# Fitting a nanobody to the endoribonuclease YbeY

A surface that mixes hydrophobic and acidic side chains poses a chemical problem: a binder must shield the oily groups from water without leaving buried charges unpaired. The site considered here, on the endoribonuclease YbeY from Clostridia, is such a surface. All structures and binding outcomes below come from computation, not from experiment.

Target sequence: MEIFIENIQDKIEITDEILELMEKAIKMCLEHEKFEYPYEVSIILTDNEKIREINYEQRNIDKPTDVLSFPIVDMYDGVIKSSQGDFDLDEGRIILGDILISMEKAKEQSMEYGHSFERELIFLLTHGVFHLLGYDHDTPEREKKMFEKQEAILKSLNLERN

Starting nanobody: QVQLVESGGGLVRPGGSLRLSCAASGSISSFSRVGWYRQAPGKQRELVARIILLGVLIYADSVKGRFTISRDNAKNAVYLQMNSLKPEDTAVYYCNAQTRAPGGESYWGQGTQVTVSS

Predicted starting complex, target first:
Amino acid sequence: MEIFIENIQDKIEITDEILELMEKAIKMCLEHEKFEYPYEVSIILTDNEKIREINYEQRNIDKPTDVLSFPIVDMYDGVIKSSQGDFDLDEGRIILGDILISMEKAKEQSMEYGHSFERELIFLLTHGVFHLLGYDHDTPEREKKMFEKQEAILKSLNLERN
Amino acid sequence: QVQLVESGGGLVRPGGSLRLSCAASGSISSFSRVGWYRQAPGKQRELVARIILLGVLIYADSVKGRFTISRDNAKNAVYLQMNSLKPEDTAVYYCNAQTRAPGGESYWGQGTQVTVSS
Repeated sequence: MEIFIENIQDKIEITDEILELMEKAIKMCLEHEKFEYPYEVSIILTDNEKIREINYEQRNIDKPTDVLSFPIVDMYDGVIKSSQGDFDLDEGRIILGDILISMEKAKEQSMEYGHSFERELIFLLTHGVFHLLGYDHDTPEREKKMFEKQEAILKSLNLERN
Repeated sequence: QVQLVESGGGLVRPGGSLRLSCAASGSISSFSRVGWYRQAPGKQRELVARIILLGVLIYADSVKGRFTISRDNAKNAVYLQMNSLKPEDTAVYYCNAQTRAPGGESYWGQGTQVTVSS
């Protein structure tokens, strides 16, 4: 597997400990889902201004948001639906997609919710990863299921709510 | 509907340079990913370089510092500048462009041969 984490913002300091935690969290999500293919995923750590620009360009919403996910492989609830958009399953790694996280929004939300920055960042990251795996929160039942999966990962990392 | 055509491959000695071009038959400005992959005989296709969202550049470790990817949306073109070429760079090089949609369209060129040999 290959996990690319690219920092393009200078508002929030990124430590090696945070990067290691992010990589661990991604691996745990894929392991929890028993995703057995080699994979790639890209995480872009950005700021409110840049994520707002993408949110406007892609979704026609001129506001910052906390996380955006851009799936490449077509999945539903952790199961691959089609092999044709995924770079030939036989010839390479599955490219799951891209996740953009506003580090500013993560910090703002951690302070608003009374959580550590690390917990909020990993919550947003796991949210993005499960979206790439075809989970969604379009119904109350699916929302609960997705949240439970995210909380299980956070618990395993000793980042559960207090 | 988009065709990608690579050019600029050829035979070059070790330490030489080549510039690959990928011409698209239509607009590439809406593609979230554009890049170059390569495949050597008997090996799997591998990433060389790609441009993703926000203009972020990703390079394979084996080419960092030697290769430079760029795009020109006005010309609907993607480029790969290859410097300090090594025999291990010998492969067919493919241009690739991808849309953002889940299960979205992925377009590949036919490839251009690069051979680095004494």

Numbering runs sequentially along each chain, not by an antibody scheme, and residues belong to the nanobody unless marked as the target's. The starting design is the first lead. Its second binding loop, CDR2, lays hydrophobic side chains across the target's strands, while R33 and R50 form salt bridges with target D98 and E40.

## 1. A101T and G103A

With A101T and G103A in CDR3, the candidate ranks about level with the current lead. A101 and G103 only graze target P71 and I72, and their replacements find no lasting partner. R100 also loses its hydrogen bond to target Q58, at no evident net cost. Neither substitution is kept.

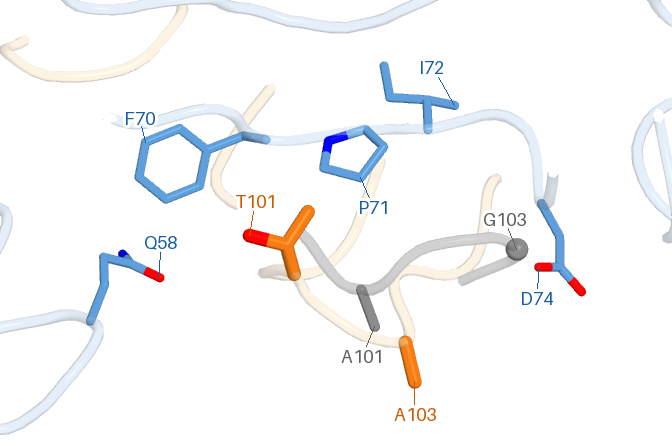
A101T and G103A near target Q58, P71 and I72, with old side chains gray, new ones orange and target residues blue. Each close-up shows one of several predicted models, with close polar atoms joined by dashes; the text goes by what most predictions agree on, which may be fewer bonds.

## 2. G103D and S106G

The CDR3 pair G103D and S106G leaves predicted affinity essentially unchanged. G106 gains a backbone hydrogen bond to target G85, while D103 has no partner and P102 leaves target P71. Gain and loss may cancel, and the lead stands.

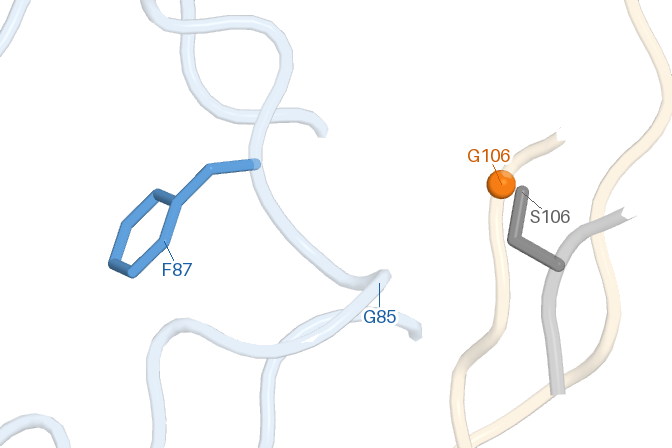
S106G beside target G85 and F87.

## 3. I52T, L53S and S106D

Combining I52T, L53S and S106D gives a far poorer predicted binder, which is discarded. In the lead, I52 rests against target I44 and L53 against target F70 and L100, while S106 is unengaged. The candidate cannot be placed reliably on the target, so its contacts are unknown. Making two hydrophobic CDR2 residues smaller and polar plausibly removes favorable burial.

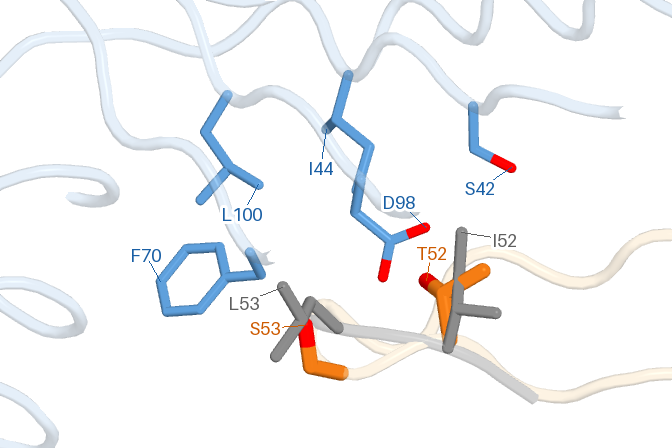
L53S and I52T laid onto the earlier design's pose, near target I44, F70 and L100.

## 4. S32N and A101V

S32N in CDR1 and A101V in CDR3 together score above the current lead. Position 32 stays out of steady contact, and the larger V101 brushes target I72 as well as P71. Elsewhere, framework R45 gains a salt bridge to target D88, and L54 leaves target I8. These changes do not clearly explain the gain. Both substitutions carry forward.

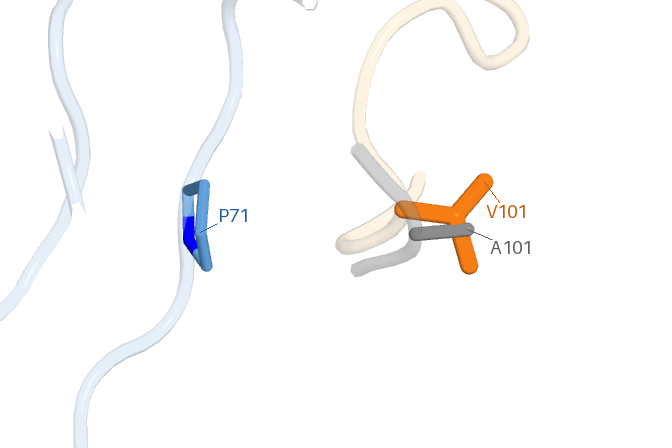
A101V beside target P71.

## 5. R100Y

With R100Y alone, predicted binding is stronger. The CDR3 arginine hydrogen-bonds to target Q58, whereas tyrosine lies against target F70, I72 and D98 and hydrogen-bonds to that aspartate. Tyrosine seems suited to this mixed patch, offering a ring for the hydrophobic groups and a hydroxyl for the carboxylate. This candidate becomes the current lead.

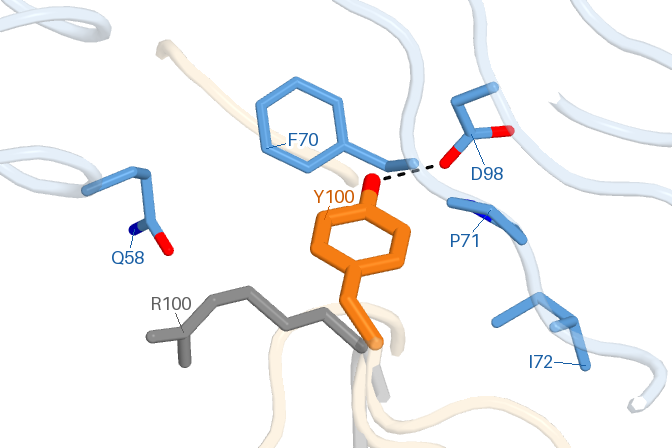
R100Y among target Q58, F70, I72 and D98.

## 6. Y100S and P102Y

The candidate bearing Y100S and P102Y ranks worse and is dropped. Serine keeps none of the contacts of Y100, and Y102 merely skims target P71, where proline sits against target P71 and D74. The backbone hydrogen bond from G103 to target I72 also goes. Either substitution could be responsible.

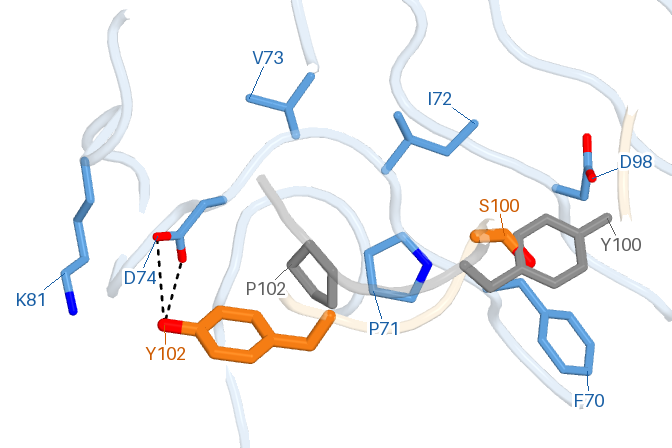
Y100S and P102Y near target F70, P71, I72, D74 and D98.

## 7. T99P and S106A

Predicted affinity is higher with T99P and S106A, and both join the lead. Position 99 grazes target I72 before and after, and position 106 remains unengaged. L54 gains contact with target L100, while framework Y37 loses target E40. Direct contacts do not explain the result; proline may restrict CDR3 to a useful shape, but its effect is not isolated.

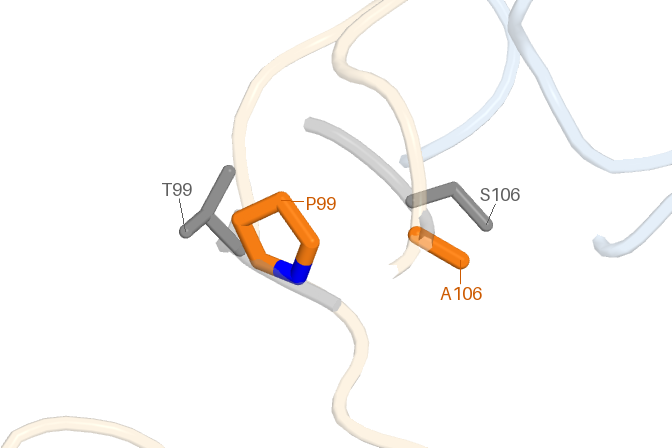
S106A and T99P, with no target residue close enough to draw.

## 8. G55D, I58Q and E105P

Together, G55D, I58Q and E105P score below the current lead, which is retained. In CDR2, D55 gains a salt bridge to target K50, and Q58 trades contact with target F4 for a hydrogen bond to target S42. P105 has no steady partner. Meanwhile L54 loses target I8, K50 and L100, a loss of packing that may outweigh the new polar bonds.

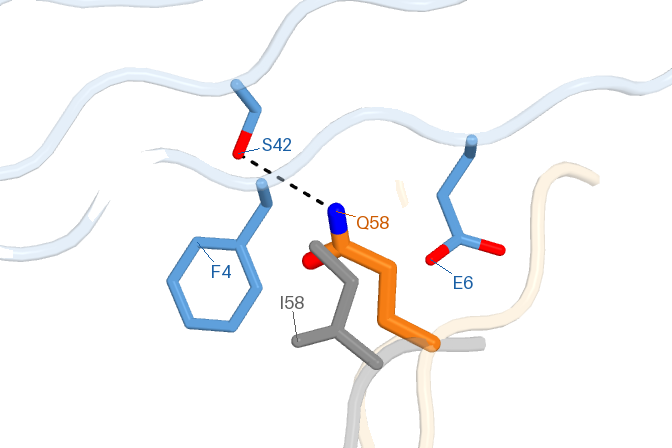
I58Q beside target F4, E6 and S42.

## 9. L53I, L57I and I58Q

The CDR2 substitutions L53I, L57I and I58Q make a better predicted binder. I53 keeps target F70 and L100 and adds target I54 on a helix, while I57 gives up a faint contact with target E6. Q58 replaces packing against target F4 and E6 with hydrogen bonds to target E6 and S42, natural partners for an amide.

All three carry forward. Since I58Q also appears in candidate 8, its companions evidently matter, and no single substitution can take the credit.

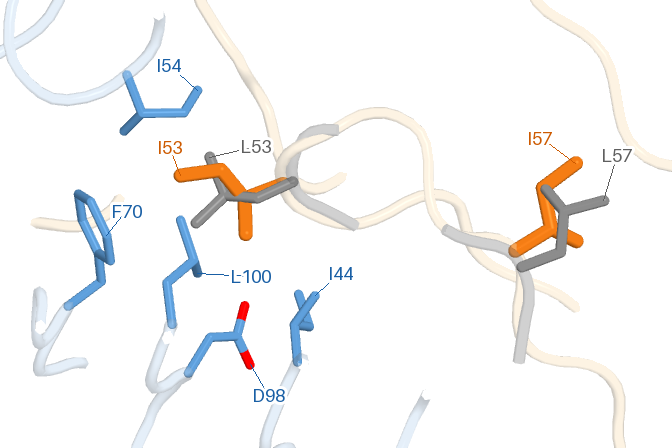
L53I and L57I with target I44, I54, F70 and L100.

## 10. N32P and R33G

With N32P and R33G in CDR1, predicted binding is far weaker, and the lead is unchanged. Position 32 still brushes target Q58, but glycine loses both the arginine's contact with target I72 and its salt bridge to target D98. R50 switches from target E40 to D98. The disrupted charge pairing is a likely cause, although proline may contribute.

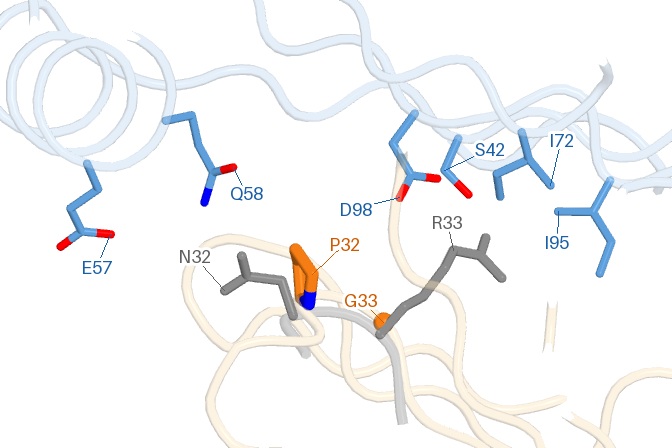
R33G and N32P near target Q58, I72 and D98.

## 11. G103L

G103L makes no appreciable difference to the ranking and is not adopted. The glycine's backbone hydrogen bond to target I72 disappears, as do the contacts of P102 with target P71 and D74. V101 instead settles against target P71 and forms a backbone hydrogen bond with it, suggesting that CDR3 has a comparable alternative grip.

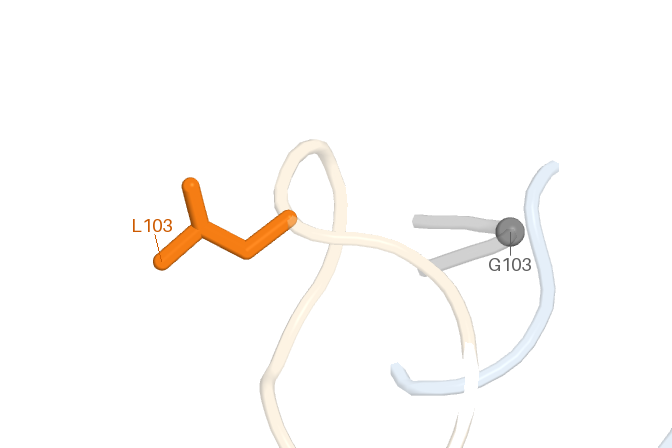
G103L, with the old binder laid onto the new pose and no target residue close enough to draw.

## 12. R33Y

On its own, R33Y ranks far worse than the current lead. Tyrosine preserves contact with target I72 and adds target I95, but cannot form the salt bridge to target D98. The binder's Q58 also loses its hydrogen bond to target E6. Added hydrophobic contact apparently cannot replace the positive charge here, and R33 stays.

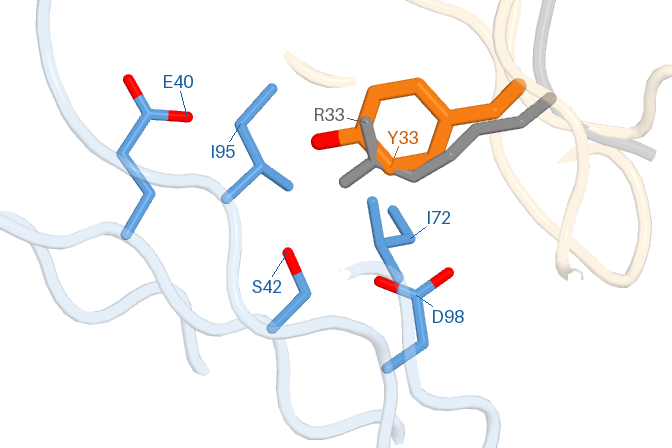
R33Y among target I72, I95 and D98.

## 13. Q58I and Y100T

Q58I with Y100T gives much lower predicted affinity, so neither is kept. I58 returns to target F4 and forfeits the hydrogen bonds to target E6 and S42. The short T100 only grazes target P71, abandoning target F70, I72 and D98. Both loops lose hydrogen bonds, and their shares of the cost cannot be separated.

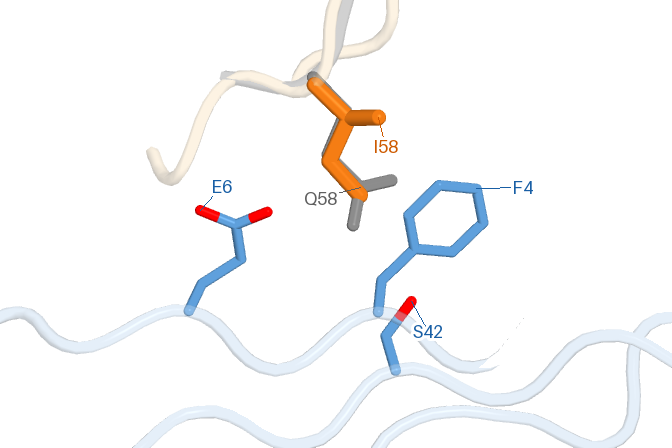
Q58I beside target F4, E6 and S42.

## 14. Y100L and V101M

The pair Y100L and V101M yields a poorer predicted binder and is set aside. Leucine meets target Q58 and F70 but misses target I72 and D98, and has no hydroxyl to offer. M101 makes the same faint contacts as valine. The comparison suggests that hydrophobicity alone is not enough at position 100.

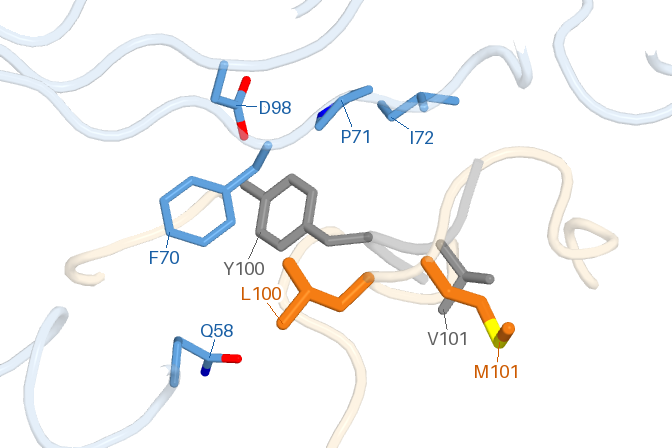
Y100L and V101M near target Q58, F70, I72 and D98.

## 15. R50I and L54F

Carrying R50I and L54F in CDR2, this candidate scores far below the current lead. Isoleucine loses the salt bridge to target E40 and finds no replacement, and R33 slips off target I72. F54 retains most of the leucine's contacts, exchanging target T46 for I44. The missing charge is the likelier cause, though the bulkier ring is not tested alone. The lead stands.

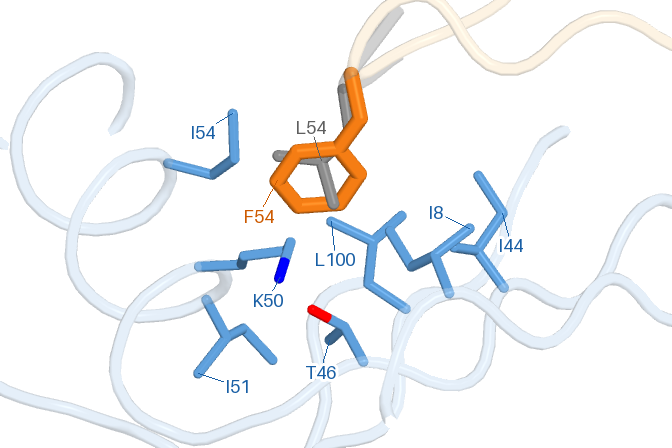
L54F among target I8, I44, K50, I54 and L100.

## 16. I52T, L54P and V101F

After I52T, L54P and V101F, predicted binding is much weaker, and all three are rejected. T52 has only a tenuous hold on target I44. P54 keeps target K50 and I54 but loses target I8, T46 and L100, while F101 makes no more contact than valine. The nanobody also shifts on the target, consistent with erosion of its hydrophobic CDR2 anchor.

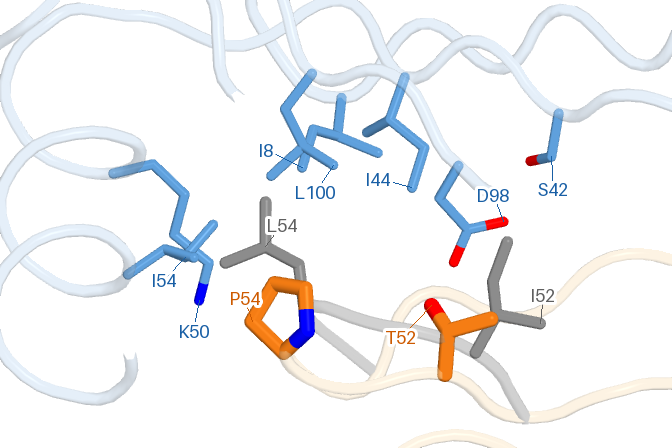
L54P and I52T near target I8, I44, K50, I54 and L100.

## 17. V56I and Y100R

V56I combined with Y100R ranks worse and is not retained. I56 meets target E6, I8 and I44 just as valine does. Arginine lies against target Q58 and does not pair with target D98, so the tyrosine's contacts are lost. This mirrors candidate 5 and points to position 100 as the probable cause.

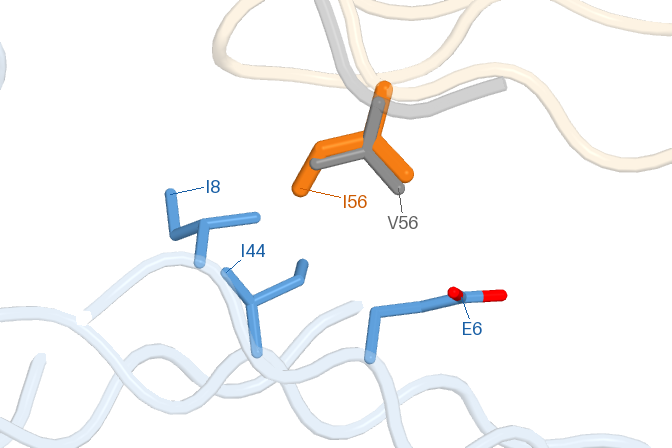
V56I beside target E6, I8 and I44.

## The resulting design

Candidate 9 is the best overall, carrying S32N, L53I, L57I, I58Q, T99P, R100Y and A101V. It ranks far better than the starting nanobody, and its interface is predicted with confidence.

Final sequence: QVQLVESGGGLVRPGGSLRLSCAASGSISSFNRVGWYRQAPGKQRELVARIIILGVIQYADSVKGRFTISRDNAKNAVYLQMNSLKPEDTAVYYCNAQPYVPGGEAYWGQGTQVTVSS

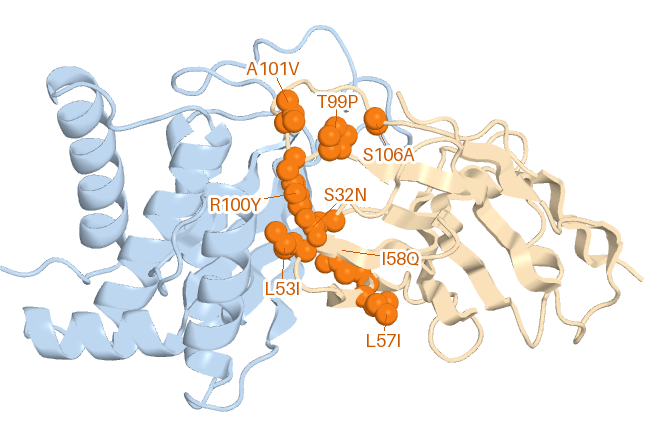
The final complex, with the target pale blue, the binder pale orange and side chains that differ from the start as orange spheres.

## What this target wants from a binder

The predictions favor hydrophobic packing accompanied by partners for the target's acids. R33 pairs with target D98 and R50 with target E40, with the evidence clearest for R33. At position 100, tyrosine both covers target F70 and I72 and hydrogen-bonds to target D98. In CDR2, aliphatic I52, I53, L54 and V56 cover the patch around target I8, I44, I54, F70 and L100, while the binder's Q58 offers an amide to target E6 and S42.

The same predictions disfavor designs that remove R33 or R50, put small polar residues or proline into positions 52 to 54, or replace Y100 with serine, threonine, leucine or arginine, although most of this evidence comes from combined substitutions. Positions 101, 103 and 106 appear more tolerant. A new salt bridge or hydrogen bond at the edge is not by itself expected to strengthen binding when existing packing is lost alongside it.